# Fitting a helical minibinder to SOSS complex subunit B1

A phenylalanine sat in a long loop of the target, its oily ring a short way along the chain from a glutamate and a lysine. That mix of grease and charge ran through this site on SOSS complex subunit B1 from Colocasia esculenta.

The target sequence, possibly a single domain, was: MMILLKDIVPSAANSVNTKFILLEKGNIRASKKCVVVNGVNKLQETKECMTLVADESASVHFLLWNTECEAFEPGDIVQLTNGIFSYHRNKLVLRSGRKGKAEKVGEFTMLFVEKPNMSEVQWQANESDAKKLKESVTSTELQKPPS

The starting minibinder, 78 residues long, was: NEEELSEIERTIRRQFRLIKNGIERFLKRKDLSAEKRERLNRIRREFERKAEEAEDDSEAAQKIAEEAREALAAVQAQ

Here is the predicted structure of the unmutated complex.
């Protein structure tokens, strides 16, 4: 089920199905680690690239990883299937994750707004929800603060 | 209010940059007909002219960006 960016809620679930236009693409950050695979030393590279994306309702930071980092350019319209909206390195971001898929479906003609940015919204659990989170291992939803 | 106005200006600059880059990417396509190339060059010229005229008027700038996106969509649909 397709959902507007303004309606996403932080969750550990791969449940976000949405479409947006890529507005800005940050620098690719790469790290290399030497690992042993089948008794042979290999360099294994992981790449990340933070982007700003938007639809008609809101914007959000969208984290590209590995091959995604080179697959998209500003102006591309991207469809995200089974994405995750959750914290990564203390920043709330949208990403495809292991189970999701991001694919280009168009270019340039999508209407967008840049506010609110869903990564910048102050997401808070009220005192009741914080207590319940300790009691429910399956609940990770947070309430959206009033704007 | 000054922070809010600065963000609007930043958004408009980004919209204009995306439009300019989009036109340039279309013009570099190898399968582009002469008719589409002429239409794209006309869109670019009109967009650049209007963008210069809409210096401080954020409402006018938004309308210019929307018009350019619509024109690009029409060329893309041909």
């Amino acid at each position: 089920m397709m959902i507007l960016l303004k309606d996403i809620v932080p969750s550990a679930a791969n449940s976000v199905n949405t479409k947006f236009i890529l507005l800005e693409k940050g620098n690719i950050r790469a790290s290399k680690k030497c690992v042993v695979v089948n008794g042979v030393n290999k360099l294994q590279e992981t790449k990340e690239c933070m982007t700003l994306v938007a639809d008609e309702s809101a914007s959000v930071h969208f984290l590209l990883w590995n091959t995604e980092c080179e697959a998209f350019e500003p102006g591309d319209i991207v469809q995200l299937t089974n994405g995750i909206f959750s914290y990564h390195r203390n920043k709330l971001v949208l990403r495809s994750g292991r189970k999701g898929k991001a694919e280009k479906v168009g270019e340039f003609t999508m209407l967008f707004v840049e506010k609110p940015n869903m990564s910048e919204v102050q997401w808070q659990a009220n005192e009741s929800d914080a207590k319940k989170l300790k009691e429910s291992v399956t609940s990770t939803e947070l309430q959206k603060p009033p704007s | 209010n000054e922070e809010e106005l600065s963000e609007i200006e930043r958004t408009i600059r980004r919209q204009f940059r995306l439009i300019k880059n989009g036109i340039e990417r279309f013009l570099k396509r190898k399968d582009l007909s002469a008719e589409k190339r002429e239409r794209l060059n006309r869109i670019r010229r009109e967009f650049e002219r209007k963008a210069e005229e809409a210096e401080d008027d954020s409402e006018a700038a938004q309308k210019i960006a929307e018009e350019a996106r619509e024109a690009l969509a029409a060329v893309q649909a041909q």

The binder's first helix lay across that phenylalanine, the target's Phe112, while its third helix met the same loop at target Thr109. Each round made substitutions in the parent sequence, the best binder up to that point. All structures and binding effects here were computed, not measured, and may be mistaken.

## The long loop and the hydrophobic patch

Round 1 changed arginine 69 to lysine, and predicted affinity held steady. Both side chains only grazed the target loop from Phe108 to Phe112, so the swap kept the charge and disturbed little, though binder Thr11 lost its hydrogen bond to target Glu114.

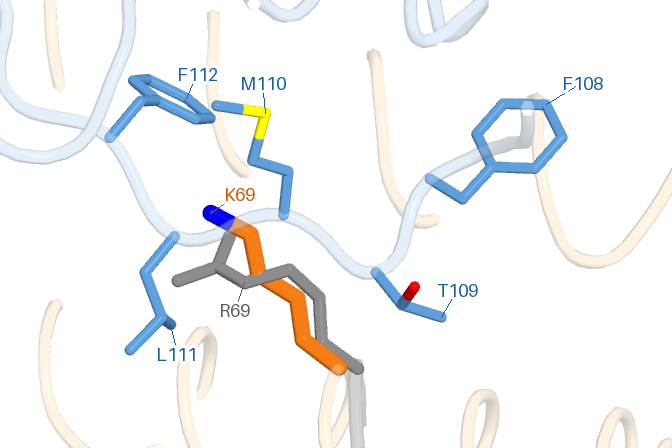
Arginine 69 to lysine beside target Phe108 to Phe112, with the old side chain gray, the new one orange and the target blue. Here and below, any dashes link polar atoms that lie close in one sampled model; the discussion ignores those that don't recur across predictions.

Round 2 combined glutamate 7 to aspartate with glycine 22 to alanine, with no predicted effect on binding. The shorter acid still rested against target Lys115 but lost the salt bridge, while alanine's methyl group reached target Phe108.

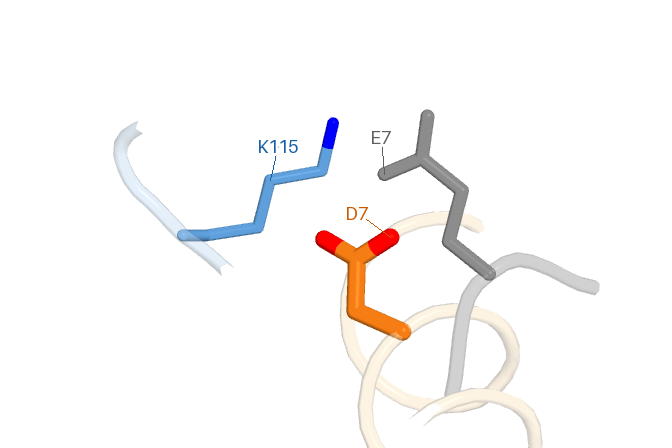
Glutamate 7 to aspartate, with target Lys115.

In round 3, leucine 18 to glutamate and phenylalanine 26 to histidine were together predicted to weaken binding. Leu18 had nestled against the target's Leu23, Pro74 and Phe112, whereas Phe26 had only brushed the target. The variant could not be placed reliably. A charge on that hydrophobic patch was the likelier cause, but the pair left this open.

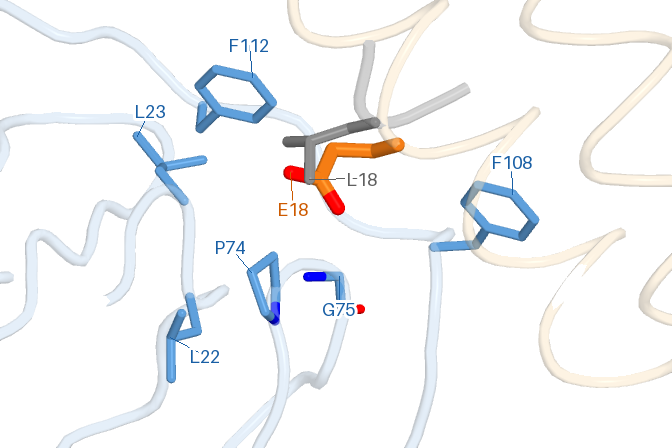
Leucine 18 to glutamate among target Leu23, Pro74, Phe108 and Phe112.

Round 4 tried leucine 18 to alanine alone, and predicted affinity decreased. Again no trustworthy binding arrangement emerged. Alanine is nonpolar but small, which suggested that the patch needed leucine's reach as well as its greasiness.

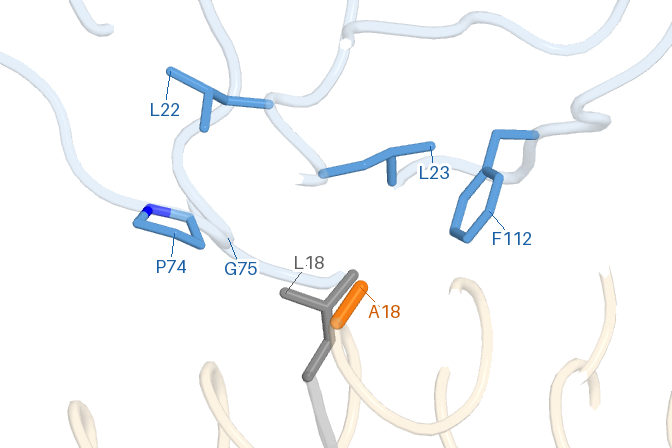
Leucine 18 to alanine, facing target Leu23, Pro74 and Phe112.

Glutamate 7 to methionine, in round 5, left predicted binding unchanged. The salt bridge to target Lys115 disappeared, while binder Glu66 and Arg69 settled against target Leu111. That salt bridge appeared dispensable.

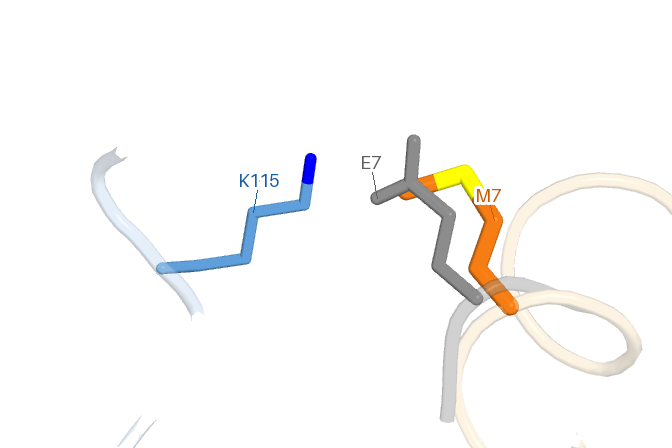
Glutamate 7 to methionine near target Lys115.

Round 6 paired threonine 11 to asparagine with glycine 22 to isoleucine, and was expected to give an equally strong binder. Asparagine kept threonine's hydrogen bond to target Glu114. Isoleucine met the target's Gly75 and Phe108, but binder Arg25 came off that ring, so one contact may simply have replaced another.

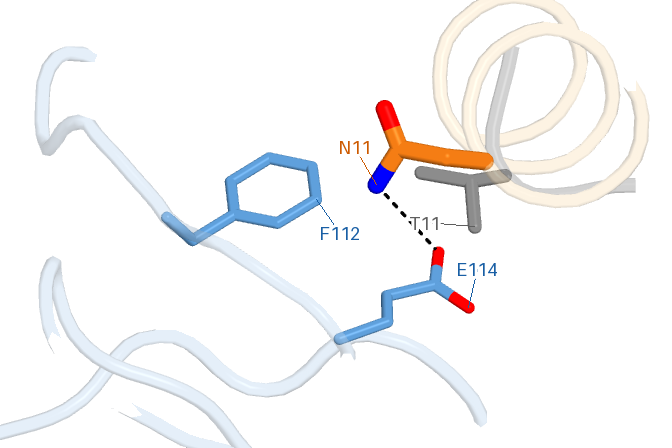
Threonine 11 to asparagine, with target Phe112 and Glu114.

Round 7 brought arginine 14 to tyrosine and leucine 18 to isoleucine, a pair predicted to impair binding. Arg14 had lain on target Leu23 and formed salt bridges with target Glu24 and Glu114, which neutral tyrosine cannot do. Isoleucine branches closer to the backbone than leucine and might have fitted differently. With no dependable model of the complex, either could have been responsible.

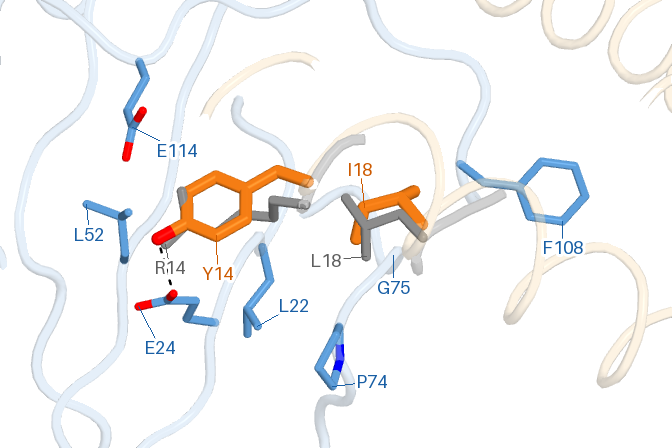
Arginine 14 to tyrosine and leucine 18 to isoleucine, with target Glu24, Pro74, Phe108 and Glu114.

## The rim along the third helix

In round 8, glutamate 66 to methionine made no real difference to predicted affinity. Methionine might have suited the target's hydrophobic Leu111, but like the glutamate it hardly reached it.

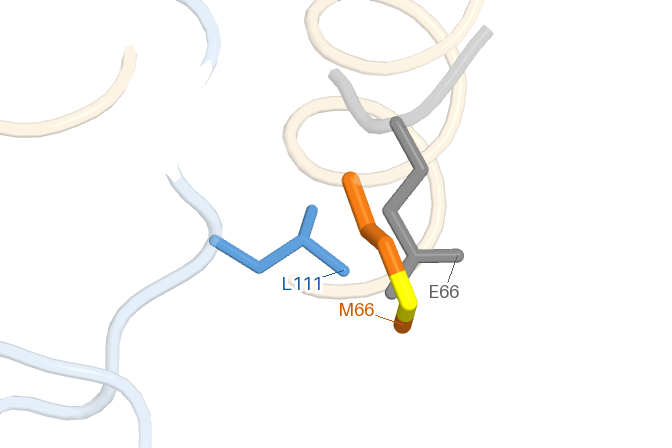
Glutamate 66 to methionine near target Leu111.

Round 9, glutamine 76 to asparagine, was also predicted to leave binding as it was. Both amides merely skimmed the target's Glu107 and Thr109.

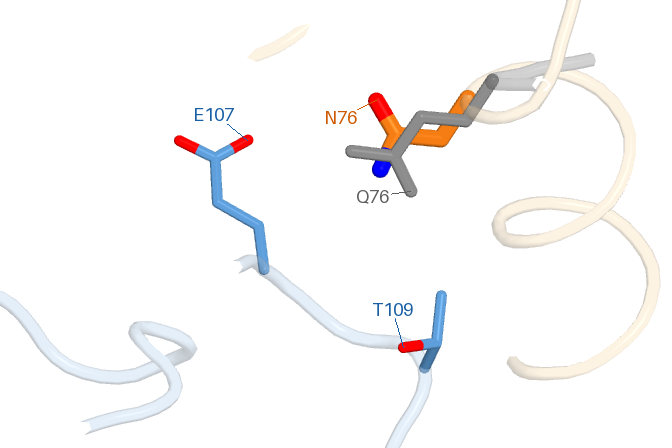
Glutamine 76 to asparagine, with target Glu107 and Thr109.

## The middle of the first helix and its surroundings

Round 10 changed lysine 20 to glutamate and asparagine 21 to arginine, and predicted affinity increased. Position 20 had no lasting target contact before or after. Arg21, unlike the asparagine, stretched across the target's Pro74 and Phe108, plausibly using its long hydrocarbon stem to cover them. Binder Thr11 loosened from target Glu114, and Arg25 lost a salt bridge to target Asp76. Neither substitution was tested alone, and both entered the parent sequence.

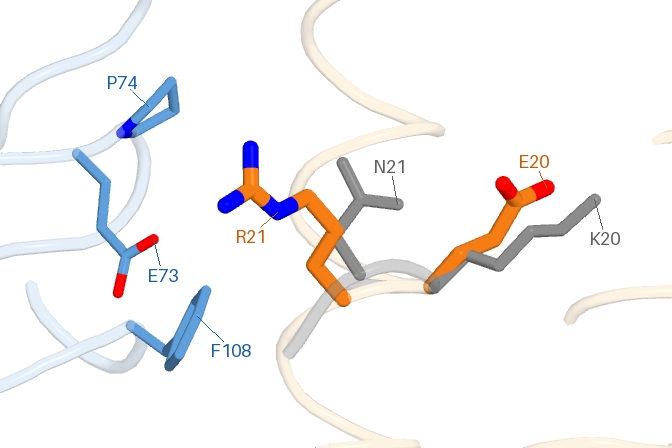
Asparagine 21 to arginine and lysine 20 to glutamate, with target Glu73, Pro74 and Phe108.

Round 11, with threonine 11 to tyrosine and arginine 14 to tyrosine, was expected to yield a much weaker binder. Thr11 had scarcely touched the target in this parent, but Arg14 had bridged target Glu24 and Glu114. The variant found no convincing position. Losing the arginine was a suspect shared with round 7, although crowding by Tyr11 could have contributed.

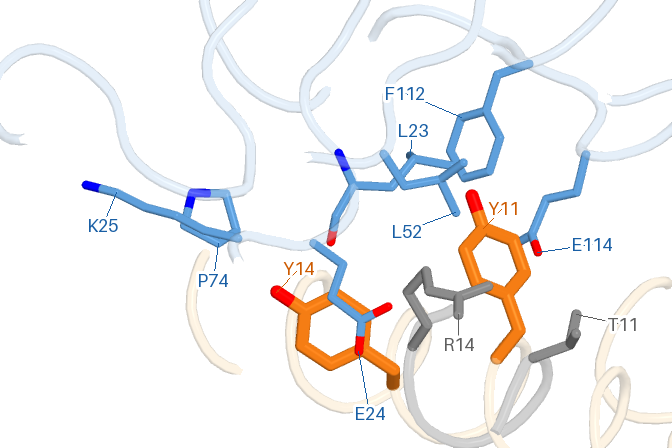
Threonine 11 and arginine 14 to tyrosine, laid onto the parent's pose near target Leu23, Glu24, Phe112 and Glu114.

Glycine 22 to glutamine, in round 12, was predicted to weaken binding. Glycine had sat just off target Phe108, and the variant's placement was uncertain. Since alanine and isoleucine had been tolerated in paired substitutions, polarity or length seemed a likelier problem than simply having a side chain.

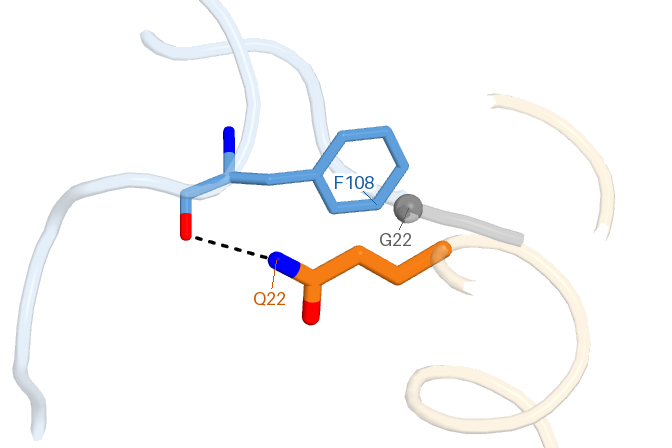
Glycine 22 to glutamine beside target Phe108.

With arginine 21 to tyrosine in round 13, predicted affinity fell. The stiff ring made only glancing contact with target Pro74 and Phe108, where the flexible arginine had lain snugly, and binder Leu18 slipped off target Leu23. This supported a real role for Arg21.

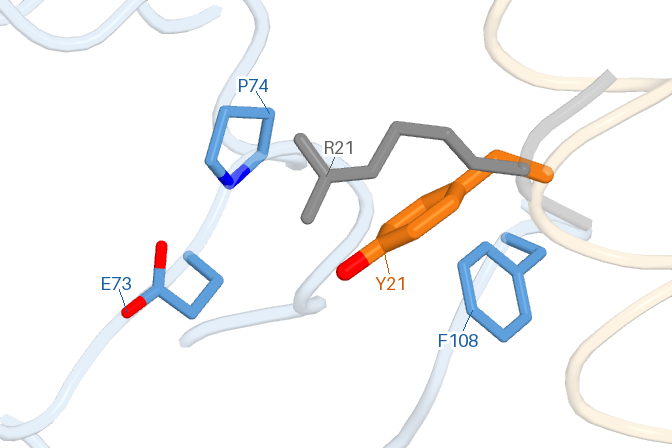
Arginine 21 to tyrosine, with target Glu73, Pro74 and Phe108.

## Around the target's Leu111 and Phe112

Round 14 shortened glutamate 70 to aspartate without shifting predicted affinity. Both acids stayed at the fringe of target Leu111, with little contact to lose.

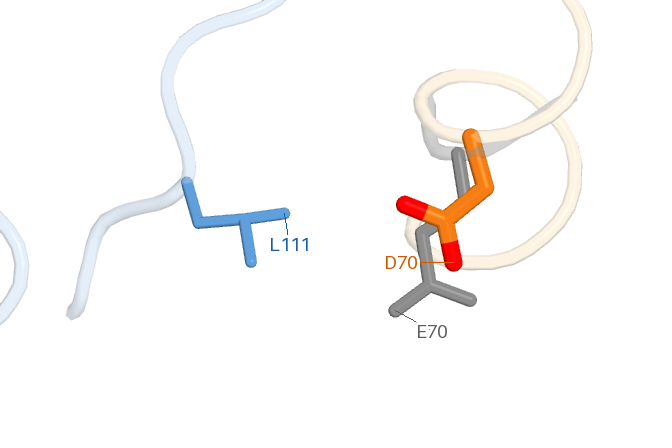
Glutamate 70 to aspartate near target Leu111.

In round 15, glutamine 15 to leucine was predicted to impair binding. Gln15 had leaned on target Phe112 while hydrogen bonding to target Glu114. The new complex could not be modelled with confidence, but leucine cannot make that bond, so the position probably needed a polar tip.

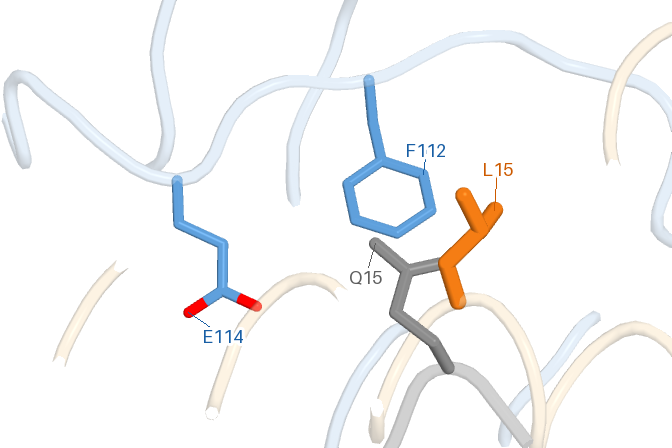
Glutamine 15 to leucine, with target Phe112 and Glu114.

Round 16 changed threonine 11 to histidine and was predicted to strengthen binding greatly. Where threonine had barely reached target Glu114, histidine hydrogen bonded to it and pressed against both it and target Phe112. Asparagine had made the bond without reaching Phe112, so a compact ring doing both jobs was a plausible explanation. Binder Arg69 also gained contact with target Leu111, though Leu18 eased off target Leu23 and Pro74. His11 joined the parent sequence.

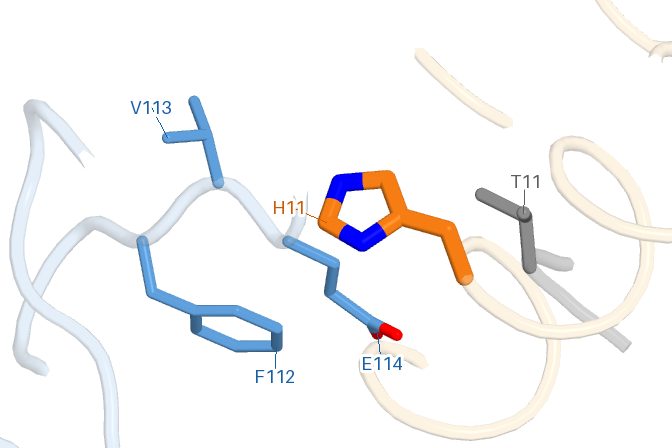
Threonine 11 to histidine beside target Phe112, Val113 and Glu114, with the old binder laid onto the new pose.

## Near the target's Phe108, and away from the contact face

Round 17 combined glutamate 7 to proline with leucine 72 to tyrosine, and predicted affinity dropped sharply. Position 7 lost its hold on target Lys115, while Tyr72 lay against target Phe108 and Thr109, which leucine had largely missed. Earlier rounds had shed the salt bridge harmlessly, so proline may have distorted the helix, or tyrosine crowded the loop.

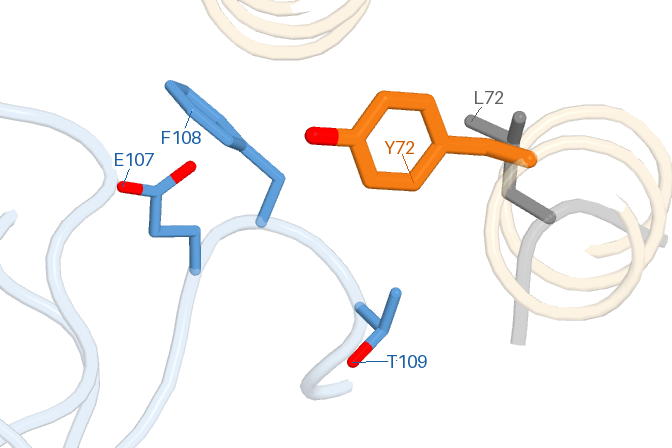
Leucine 72 to tyrosine, with target Glu107, Phe108 and Thr109.

Round 18 retried glycine 22 to glutamine on the newer parent, and the result was expected to be a weaker binder. Glutamine reached target Phe108 and hydrogen bonded to target Glu107, but binder Phe26 lost contact with Glu107, and binder Arg69 and Ala73 left target Thr109. The new contacts may have come at the third helix's expense.

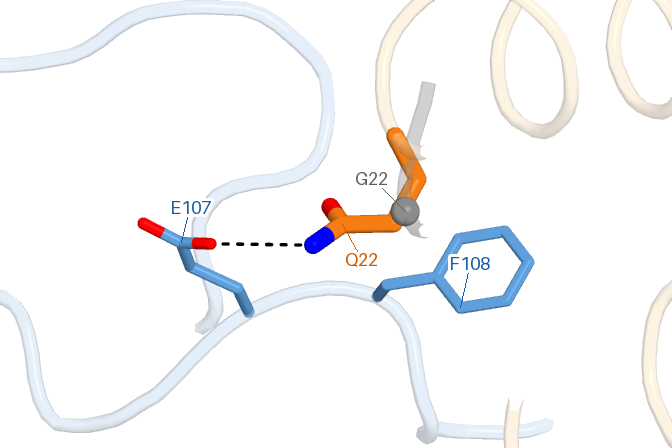
Glycine 22 to glutamine, with target Glu107 and Phe108.

Round 19, isoleucine 19 to alanine, was predicted to improve binding, and the substitution was kept. Neither residue touched the target consistently, and binder Phe26 even lost contact with target Glu107. The contacts did not explain the gain.

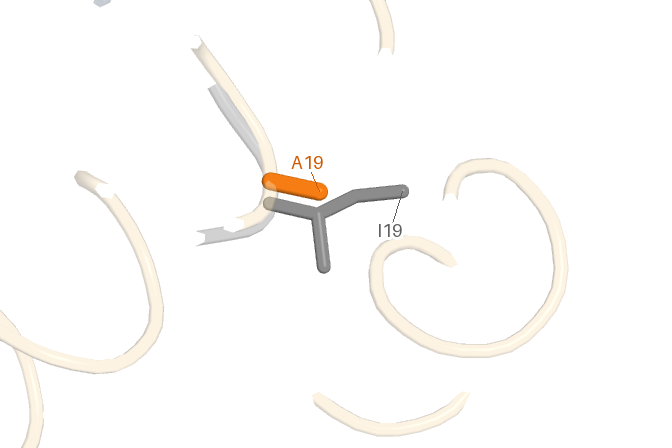
Isoleucine 19 to alanine, with no target residue close enough to draw.

## The interface as a whole

The best design carried His11, Ala19, Glu20 and Arg21. It had a confidently modelled interface and was predicted to bind far more strongly than the starting design.

Its sequence was: NEEELSEIERHIRRQFRLAERGIERFLKRKDLSAEKRERLNRIRREFERKAEEAEDDSEAAQKIAEEAREALAAVQAQ

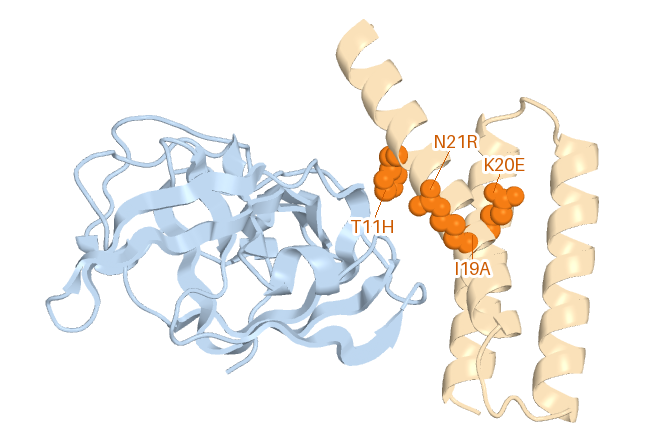
The final complex, with the target pale blue, the binder pale orange and side chains that differ from the start as orange spheres.

The predictions favored leucine at binder position 18, covering the target's Pro74, Phe108 and Phe112, with a flexible arginine at 21 beside Phe108. Around target Phe112 and Glu114, they favored side chains that could both pack and hydrogen bond: histidine at 11 and glutamine at 15. Arginine at 14 paired with target Glu24 and Glu114, though it was never changed alone. Binder Arg25 and Arg29, both untested, met target Glu107, while Arg69 and Ala73 held target Thr109. Alanine was preferred to isoleucine at 19, and positions 66, 69, 70 and 76 accepted the swaps tried.

The predictions argued against shrinking Leu18, making position 15 purely hydrophobic, and placing tyrosine at 21 or glutamine at 22. With less certainty, because they came in pairs, they also argued against a charge at 18, tyrosine at 11, 14 or 72, and proline at 7.